Substitutions in a minibinder against a Bdellovibrio Dps family protein

The target is a Dps family protein from Bdellovibrio, with this sequence: MQTSFNNSFDKTVQTLSRTLSEEYVLMLKTQNFHWNIEGPLFFSMHSLLGHQYKSLGEKVDSIAETIRAYGSKAPGSFRDFLKTALIDEAPADPITPHQMIEILNKDHLALATRIKEHREEAEKNGDVHAIVIYEDLISFHEKASWMIRSHRA

The starting minibinder is: SNLSPGEREERVRRYLRILLKYLRLVLKAEDKERKREVWGLSMEVSKLIHAGREDSEEFRRVARRFLRRADRLFRDAGKPAGIRAVREFAEVMQ

Predicted starting complex, target first:
């Protein structure tokens, strides 16, 4: 009898790995803007983005450890992250605080949308660990979007 | 229990999801070793559910280990909702 070692969680690992890649790209972008923000919004945005990228660090760690618990290798290089992420890296040229707000808000909402789709897929498979991770991420992104876009004033 | 196999599987998954949500609230980065142990046991439980073995003695043994560790965490953290969730899960898997 030939045995296959296919991971019965292969689809969920695939979507967790894409999610990890996108969160890591967003984390570095958030940290970049935390370093480089200037002007009247400096105090509030520097502080907010500082808390957010640190929170993202905890979330990427949690995703990666869950992929490992499913029995798969987590992606762990910038090359791998950029291959699968659907959000862009930070622009190379200097950007304004308003542009930072719009880029990050768009990214948080796009990620929330995709993660909701991944959650629906995990629900169909009964992959409760992935569901719990996705629900936490959705909540984080929606709150982060609100806090960032409130600086539009 | 009078639940069909499909109904039992659904109930076990539902309570596992509840327990995992509570565990994430109480597990802090400062105790990474305890976090890994409890999360790993919950994954062993999940793998047995996926294999359709939630009525087996192996499932009961692994799930009891998971629940014992989770109960300790919730008691140490003073989280009675988590303790109640442990009790409810234990009742379902009987």
């Amino acid at each position: 009898m030939q045995t296959s070692f296919n991971n019965s969680f292969d689809k969920t690992v695939q979507t967790l790995s894409r999610t990890l890649s996108e969160e890591y790209v967003l984390m570095l972008k958030t940290q970049n803007f935390h370093w480089n923000i200037e002007g009247p919004l400096f105090f509030s945005m520097h502080s907010l983005l500082g808390h957010q990228y640190k929170s993202l660090g905890e979330k990427v760690d949690s995703i990666a450890e869950t992929i490992r618990a499913y029995g798969s290798k987590a992606p762990g290089s910038f090359r791998d992250f950029l291959k699968t992420a659907l959000i862009d890296e930070a622009p190379a040229d200097p950007i304004t605080p308003h542009q930072m707000i719009e880029i990050l808000n768009k990214d948080h909402l796009a990620l929330a949308t995709r993660i909701k789709e991944h959650r629906e897929e995990a629900e169909k498979n009964g992959d409760v660990h992935a569901i719990v991770i996705y629900e936490d991420l959705i909540s984080f992104h929606e709150k982060a979007s609100w806090m960032i876009r409130s600086h539009r004033a | 229990s009078n639940l069909s196999p499909g109904e039992r599987e659904e109930r076990v998954r539902r309570y596992l999801r509840i327990l995992l949500k509570y565990l994430r609230l109480v597990l802090k980065a400062e105790d990474k070793e305890r976090k890994r142990e409890v999360w790993g046991l919950s994954m062993e439980v999940s793998k047995l559910i996926h294999a359709g073995r939630e009525d087996s003695e192996e499932f009961r043994r692994v799930a009891r280990r998971f629940l014992r560790r989770a109960d300790r965490l919730f008691r140490d953290a003073g989280k009675p909702a988590g303790i109640r969730a442990v009790r409810e899960f234990a009742e379902v898997m009987q």

All structures and effects on binding described here are computed, not measured.

The first trial is R36S, in the binder's second helix, where the arginine forms a salt bridge with the target's E65. Predicted binding stays about where it was. The serine makes no lasting contact with the target, and the binder's L20 also loses touch with target V132. The salt bridge seems to add little, as is common when water competes for both charges. The starting design remains the current lead.

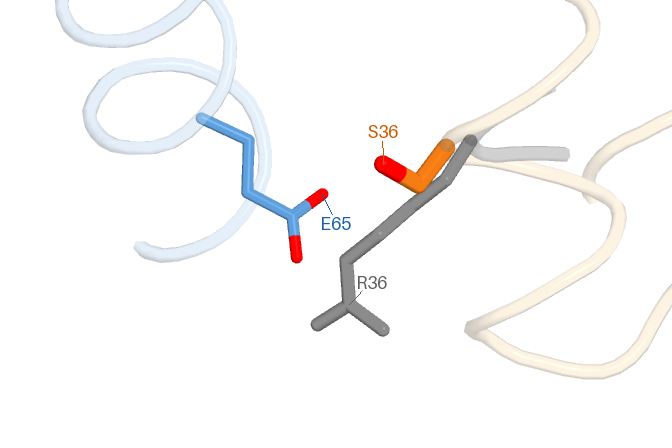
R36S beside target E65, with the old side chain in gray, the new one in orange and target residues in blue. In every panel, a dashed line is a polar contact in that particular model; only those that persist from model to model count as bonds in the text.

Next comes R13A, in the first helix. The arginine lies against the target's loop residue G126 and hydrogen-bonds to its backbone. The substitution is likely to be detrimental to binding, and it is dropped. Alanine only grazes target V128, and a new hydrogen bond from binder H50 to the backbone of target N125 does not make up the difference. The loop probably benefits from a long side chain that can reach and cover it.

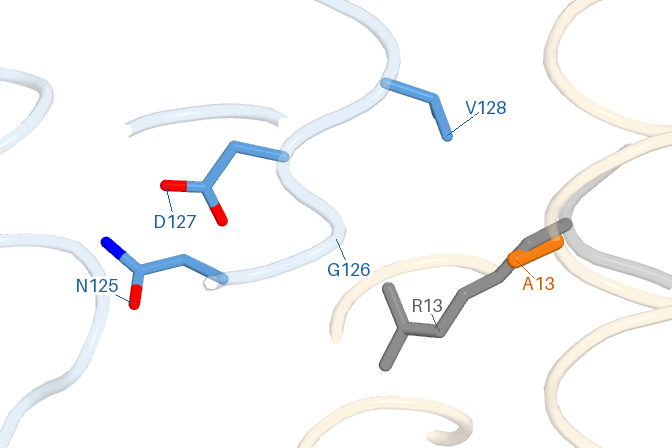
R13A with target residues N125, G126, D127 and V128.

W39F changes a second-helix tryptophan that rests against target H129. The variant's predicted affinity is on a par with the current lead's, so the tryptophan stays. The smaller ring hardly reaches H129, and binder R24 loses its contact with target V132. In this pose, close contact between residue 39 and the histidine appears dispensable.

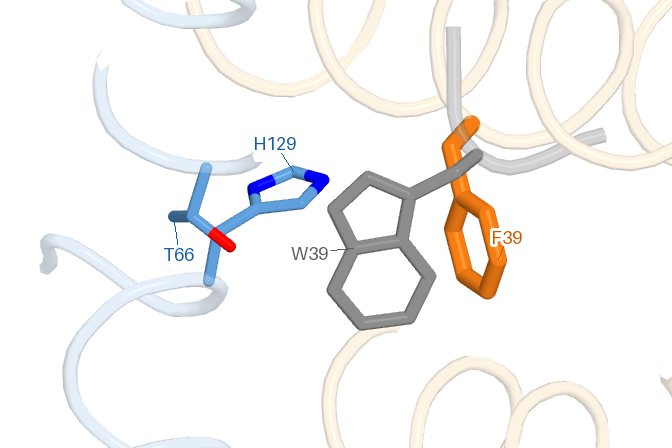
W39F with target residues T66 and H129.

One turn along, M43W replaces a methionine that lies across the target's A69, Y70 and H129. By the model's reckoning, this variant binds about as well as the current lead, and it is not kept. Tryptophan retains those contacts and adds target T66, but binder K47 loses its hydrogen bond to the backbone of target A69. The gain and the loss may roughly cancel.

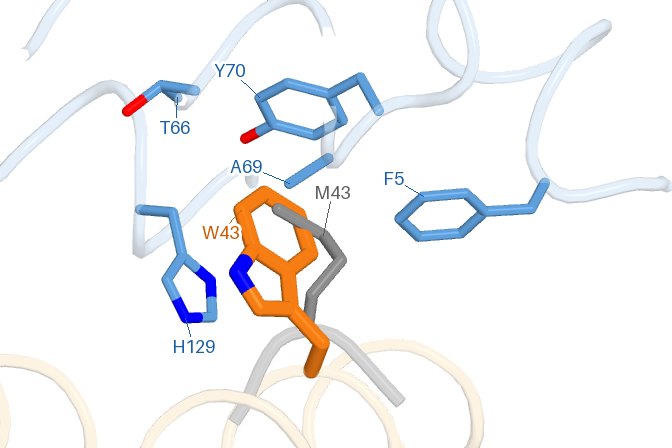
M43W with target residues F5, T66, A69, Y70 and H129.

S42A removes the hydroxyl through which the binder's second helix hydrogen-bonds to target H129. Given this substitution, the model expects greatly diminished binding, and the serine stays. The variant cannot be placed reliably on the target, so there are no new contacts to interpret. So large an effect from a single hydroxyl suggests that this hydrogen bond helps set the binder's position.

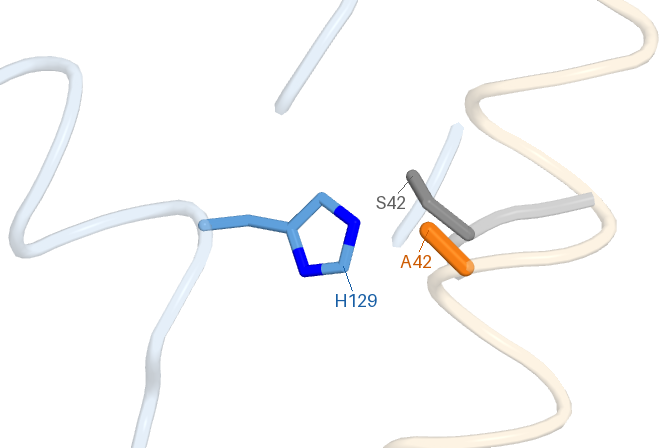
S42A beside target H129.

R34Q, also in the second helix, alters an arginine that has no persistent contact with the target. The predicted outcome is essentially no change. Glutamine does not engage the target either, as one would expect for a position outside the interface. The starting design is still the current lead.

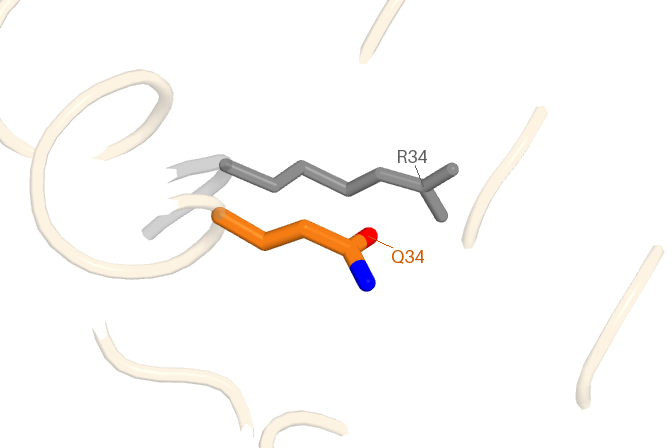
R34Q, with no target residue near enough to be drawn.

Back in the first helix, R17V replaces an arginine that forms salt bridges with the target's E123 and E135 and leans on its V128 and I131. Here predicted binding gets better, and R17V becomes the current lead. The valine sits against target V128 and V132, and binder W39 now reaches V132 too. Besides the salt bridges, the binder gives up the hydrogen bonds from R13 to target G126 and from R24 to target S62, along with the contact between L20 and target V128. A compact nonpolar side chain plausibly suits this valine-rich surface well enough to outweigh those polar losses.

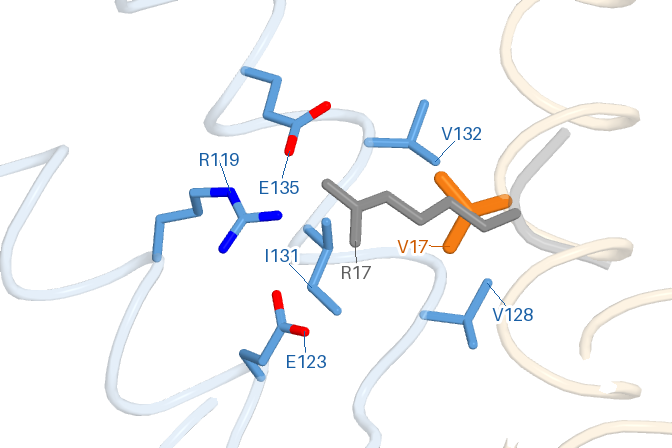
R17V with target residues R119, E123, V128, I131, V132 and E135.

On that background, L16R changes the neighbouring leucine, which touches target V128. The substitution is likely to be strongly beneficial for binding, and L16R/R17V becomes the current lead. The arginine keeps the V128 contact and extends to target G126, and the binder shifts on the target. Binder L19 and L20 now meet V128, and L20 also meets target I131. Meanwhile R13 leaves G126 and V128, and V17 leaves V128.

Arginine has a long nonpolar stem and a charged tip, so it can lie along a hydrophobic residue while ending near a polar loop. It seems to take over R13's place at G126, and much of the benefit may come from the way the shift seats the leucines on the target's nonpolar patch.

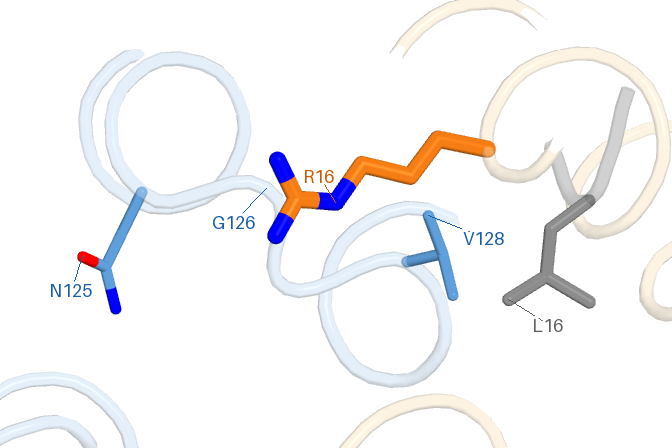
L16R with target residues N125, G126 and V128, the old binder laid onto the new pose.

S42E returns to the binder serine that hydrogen-bonds to target H129. The variant shows a large loss in predicted affinity and is dropped. Glutamate still hydrogen-bonds to H129 and also presses against it. Binder L19 gains contact with that histidine, and R16 gains a hydrogen bond to the backbone of target G126. However, binder W39 loses its hydrogen bond to target T66 and its contact with V132, and L20 comes away from target I131. Read alongside S42A, this suggests that the site needs a hydrogen-bonding group that is also small and neutral. A longer, charged side chain probably disturbs the fit around it.

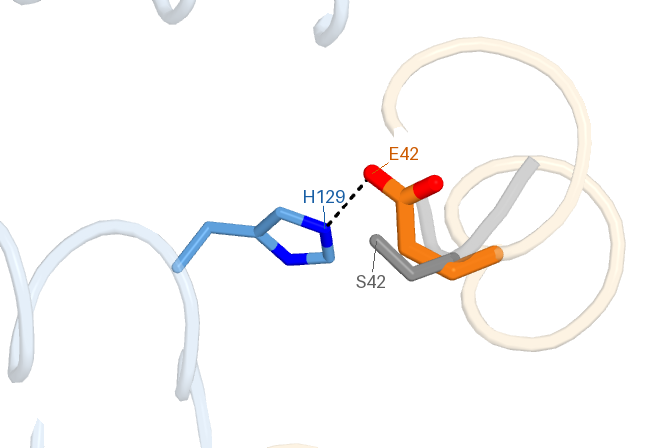
S42E beside target H129.

L27V shortens a first-helix leucine that, in the current lead, touches target V132 and D136. By the model's reckoning, the variant is a weaker binder, so the leucine stays. Valine reaches only V132, and binder R24 loses its own contact with that residue. The shorter, beta-branched side chain probably fills this space less well.

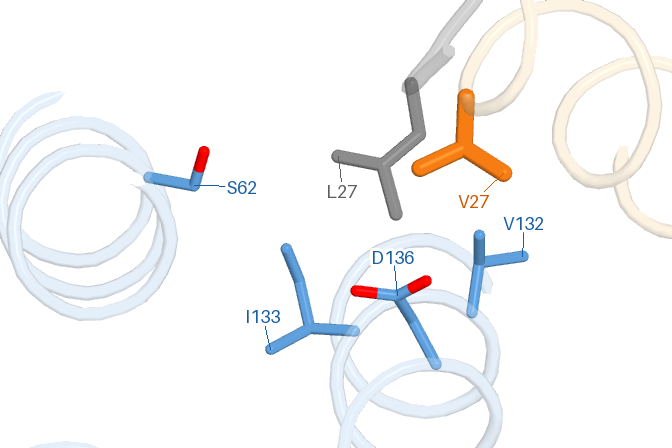
L27V with target residues S62, V132, I133 and D136.

A51V enlarges a second-helix alanine that sits against target F5. Given this substitution, the model expects binding that is much the same, and the current lead stands. Despite its extra bulk, valine keeps no regular contact with the target. The touch on F5 from this position seems to be peripheral.

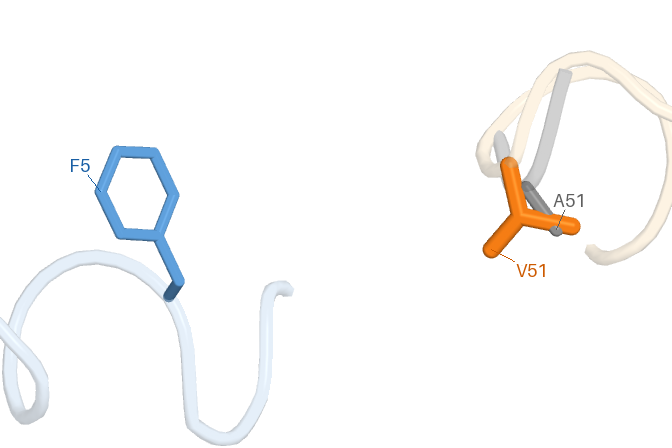
A51V beside target F5.

R16V replaces the binder arginine that spans target G126 and V128. The predicted outcome is a large loss in binding, and R16 is retained. Valine touches only V128, and the pose shifts again. Binder R13 returns to G126 and hydrogen-bonds to the backbone of target E123, while V17 returns to V128. At the same time, binder L19 and L23 lose V128, and L20 loses target I131. Neither leucine nor valine at position 16 reaches G126, which supports the idea that arginine's reach favors the pose in which the first helix's leucines are well seated.

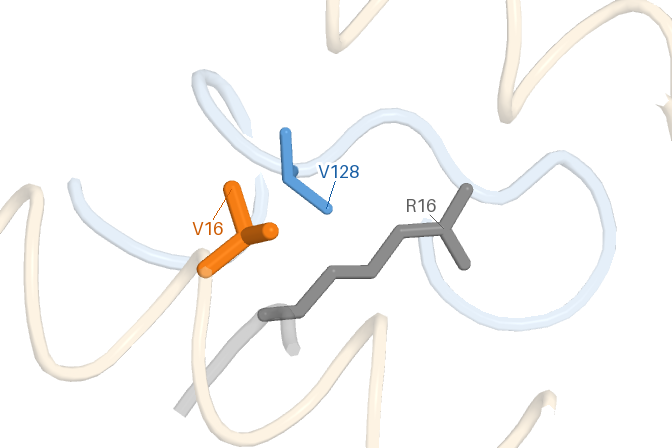
R16V beside target V128, the old binder laid onto the new pose.

R36K keeps the positive charge at the binder position that forms a salt bridge with target E65. With this substitution, predicted binding stays about where it was, and the current lead is unchanged. Lysine only brushes E65, and binder H50 loses its hydrogen bonds to target D127 and the backbone of N125. As with R36S, the salt bridge looks optional, and these H50 bonds do not appear essential either.

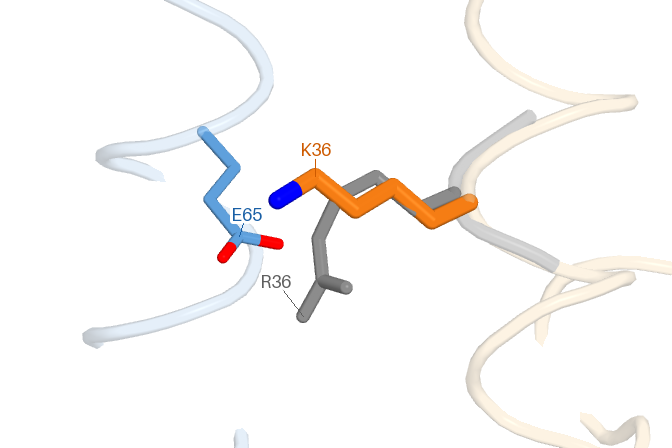
R36K beside target E65.

M43Y revisits the methionine that covers target A69, Y70 and H129, and whose backbone hydrogen-bonds to H129 in the current lead. The substitution is likely to be strongly detrimental to binding, and it is dropped. Tyrosine preserves all of those interactions and adds target F9. However, binder K47 loses both its hydrogen bond to the backbone of target A69 and its contact with Y70, and H50 loses its bond to target D127.

Size alone is a poor explanation, since tryptophan is tolerated here in the starting design and also costs K47 its hydrogen bond. The tyrosine hydroxyl may be badly placed, or the shifted pose may be less forgiving of a rigid ring. The contacts do not settle the question.

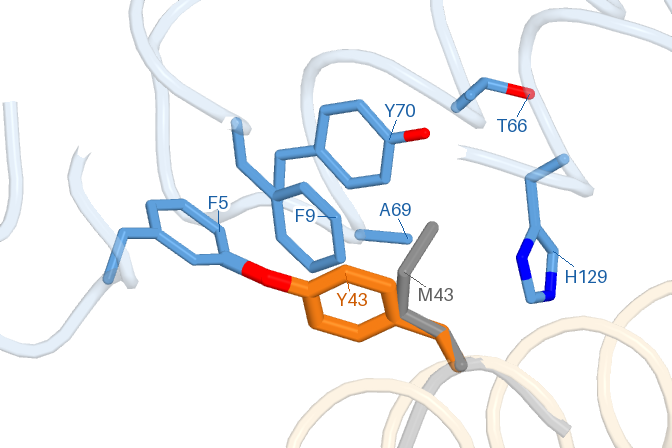
M43Y with target residues F5, F9, T66, A69, Y70 and H129.

L27M puts a longer, more flexible side chain in place of the binder leucine that touches target V132 and D136. The variant shows a loss in predicted affinity and is not kept. Methionine holds on to V132 but trades D136 for target I133, and binder R24 again loses V132. Valine and methionine give up the same contacts, so leucine's particular shape seems to matter more than hydrophobicity alone.

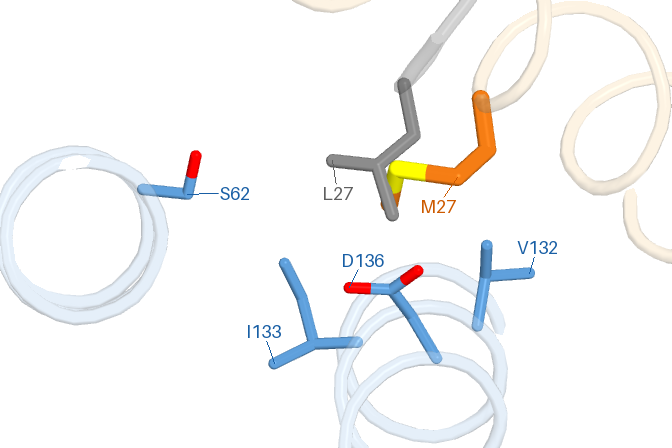
L27M with target residues S62, V132, I133 and D136.

The best design overall is L16R/R17V, which has a confidently modelled interface and is predicted to bind far better than the starting design. Its sequence is: SNLSPGEREERVRRYRVILLKYLRLVLKAEDKERKREVWGLSMEVSKLIHAGREDSEEFRRVARRFLRRADRLFRDAGKPAGIRAVREFAEVMQ

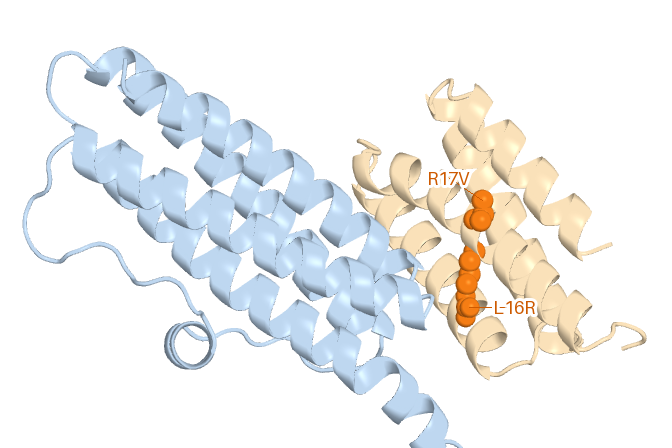
The whole final complex, with the target in pale blue, the binder in pale orange and the side chains that differ from the start as orange spheres.

For this target, the predictions favor a first helix that covers the nonpolar patch of V128, I131 and V132 with leucines, supplied here by binder positions 19, 20, 23 and 27. Of these, only 27 is tested directly, and it prefers leucine to valine or methionine. Position 16 does best with an arginine long enough to reach the target's G126 loop, and shortening R13 is unfavorable in the starting pose, where it makes that contact. At 17, valine is preferred to arginine, although it no longer touches the target appreciably in the final pose.

On the second helix, the predictions favor a small, neutral hydrogen-bond partner for target H129, namely serine at binder position 42, and methionine at 43 to cover target A69, Y70 and H129. Binder positions 34, 36, 39 and 51 tolerate the substitutions tried without gaining from them, and the salt bridge to target E65 counts for little. The substitutions most clearly to avoid, by these predictions, are alanine or glutamate at 42, valine at 16 and tyrosine at 43.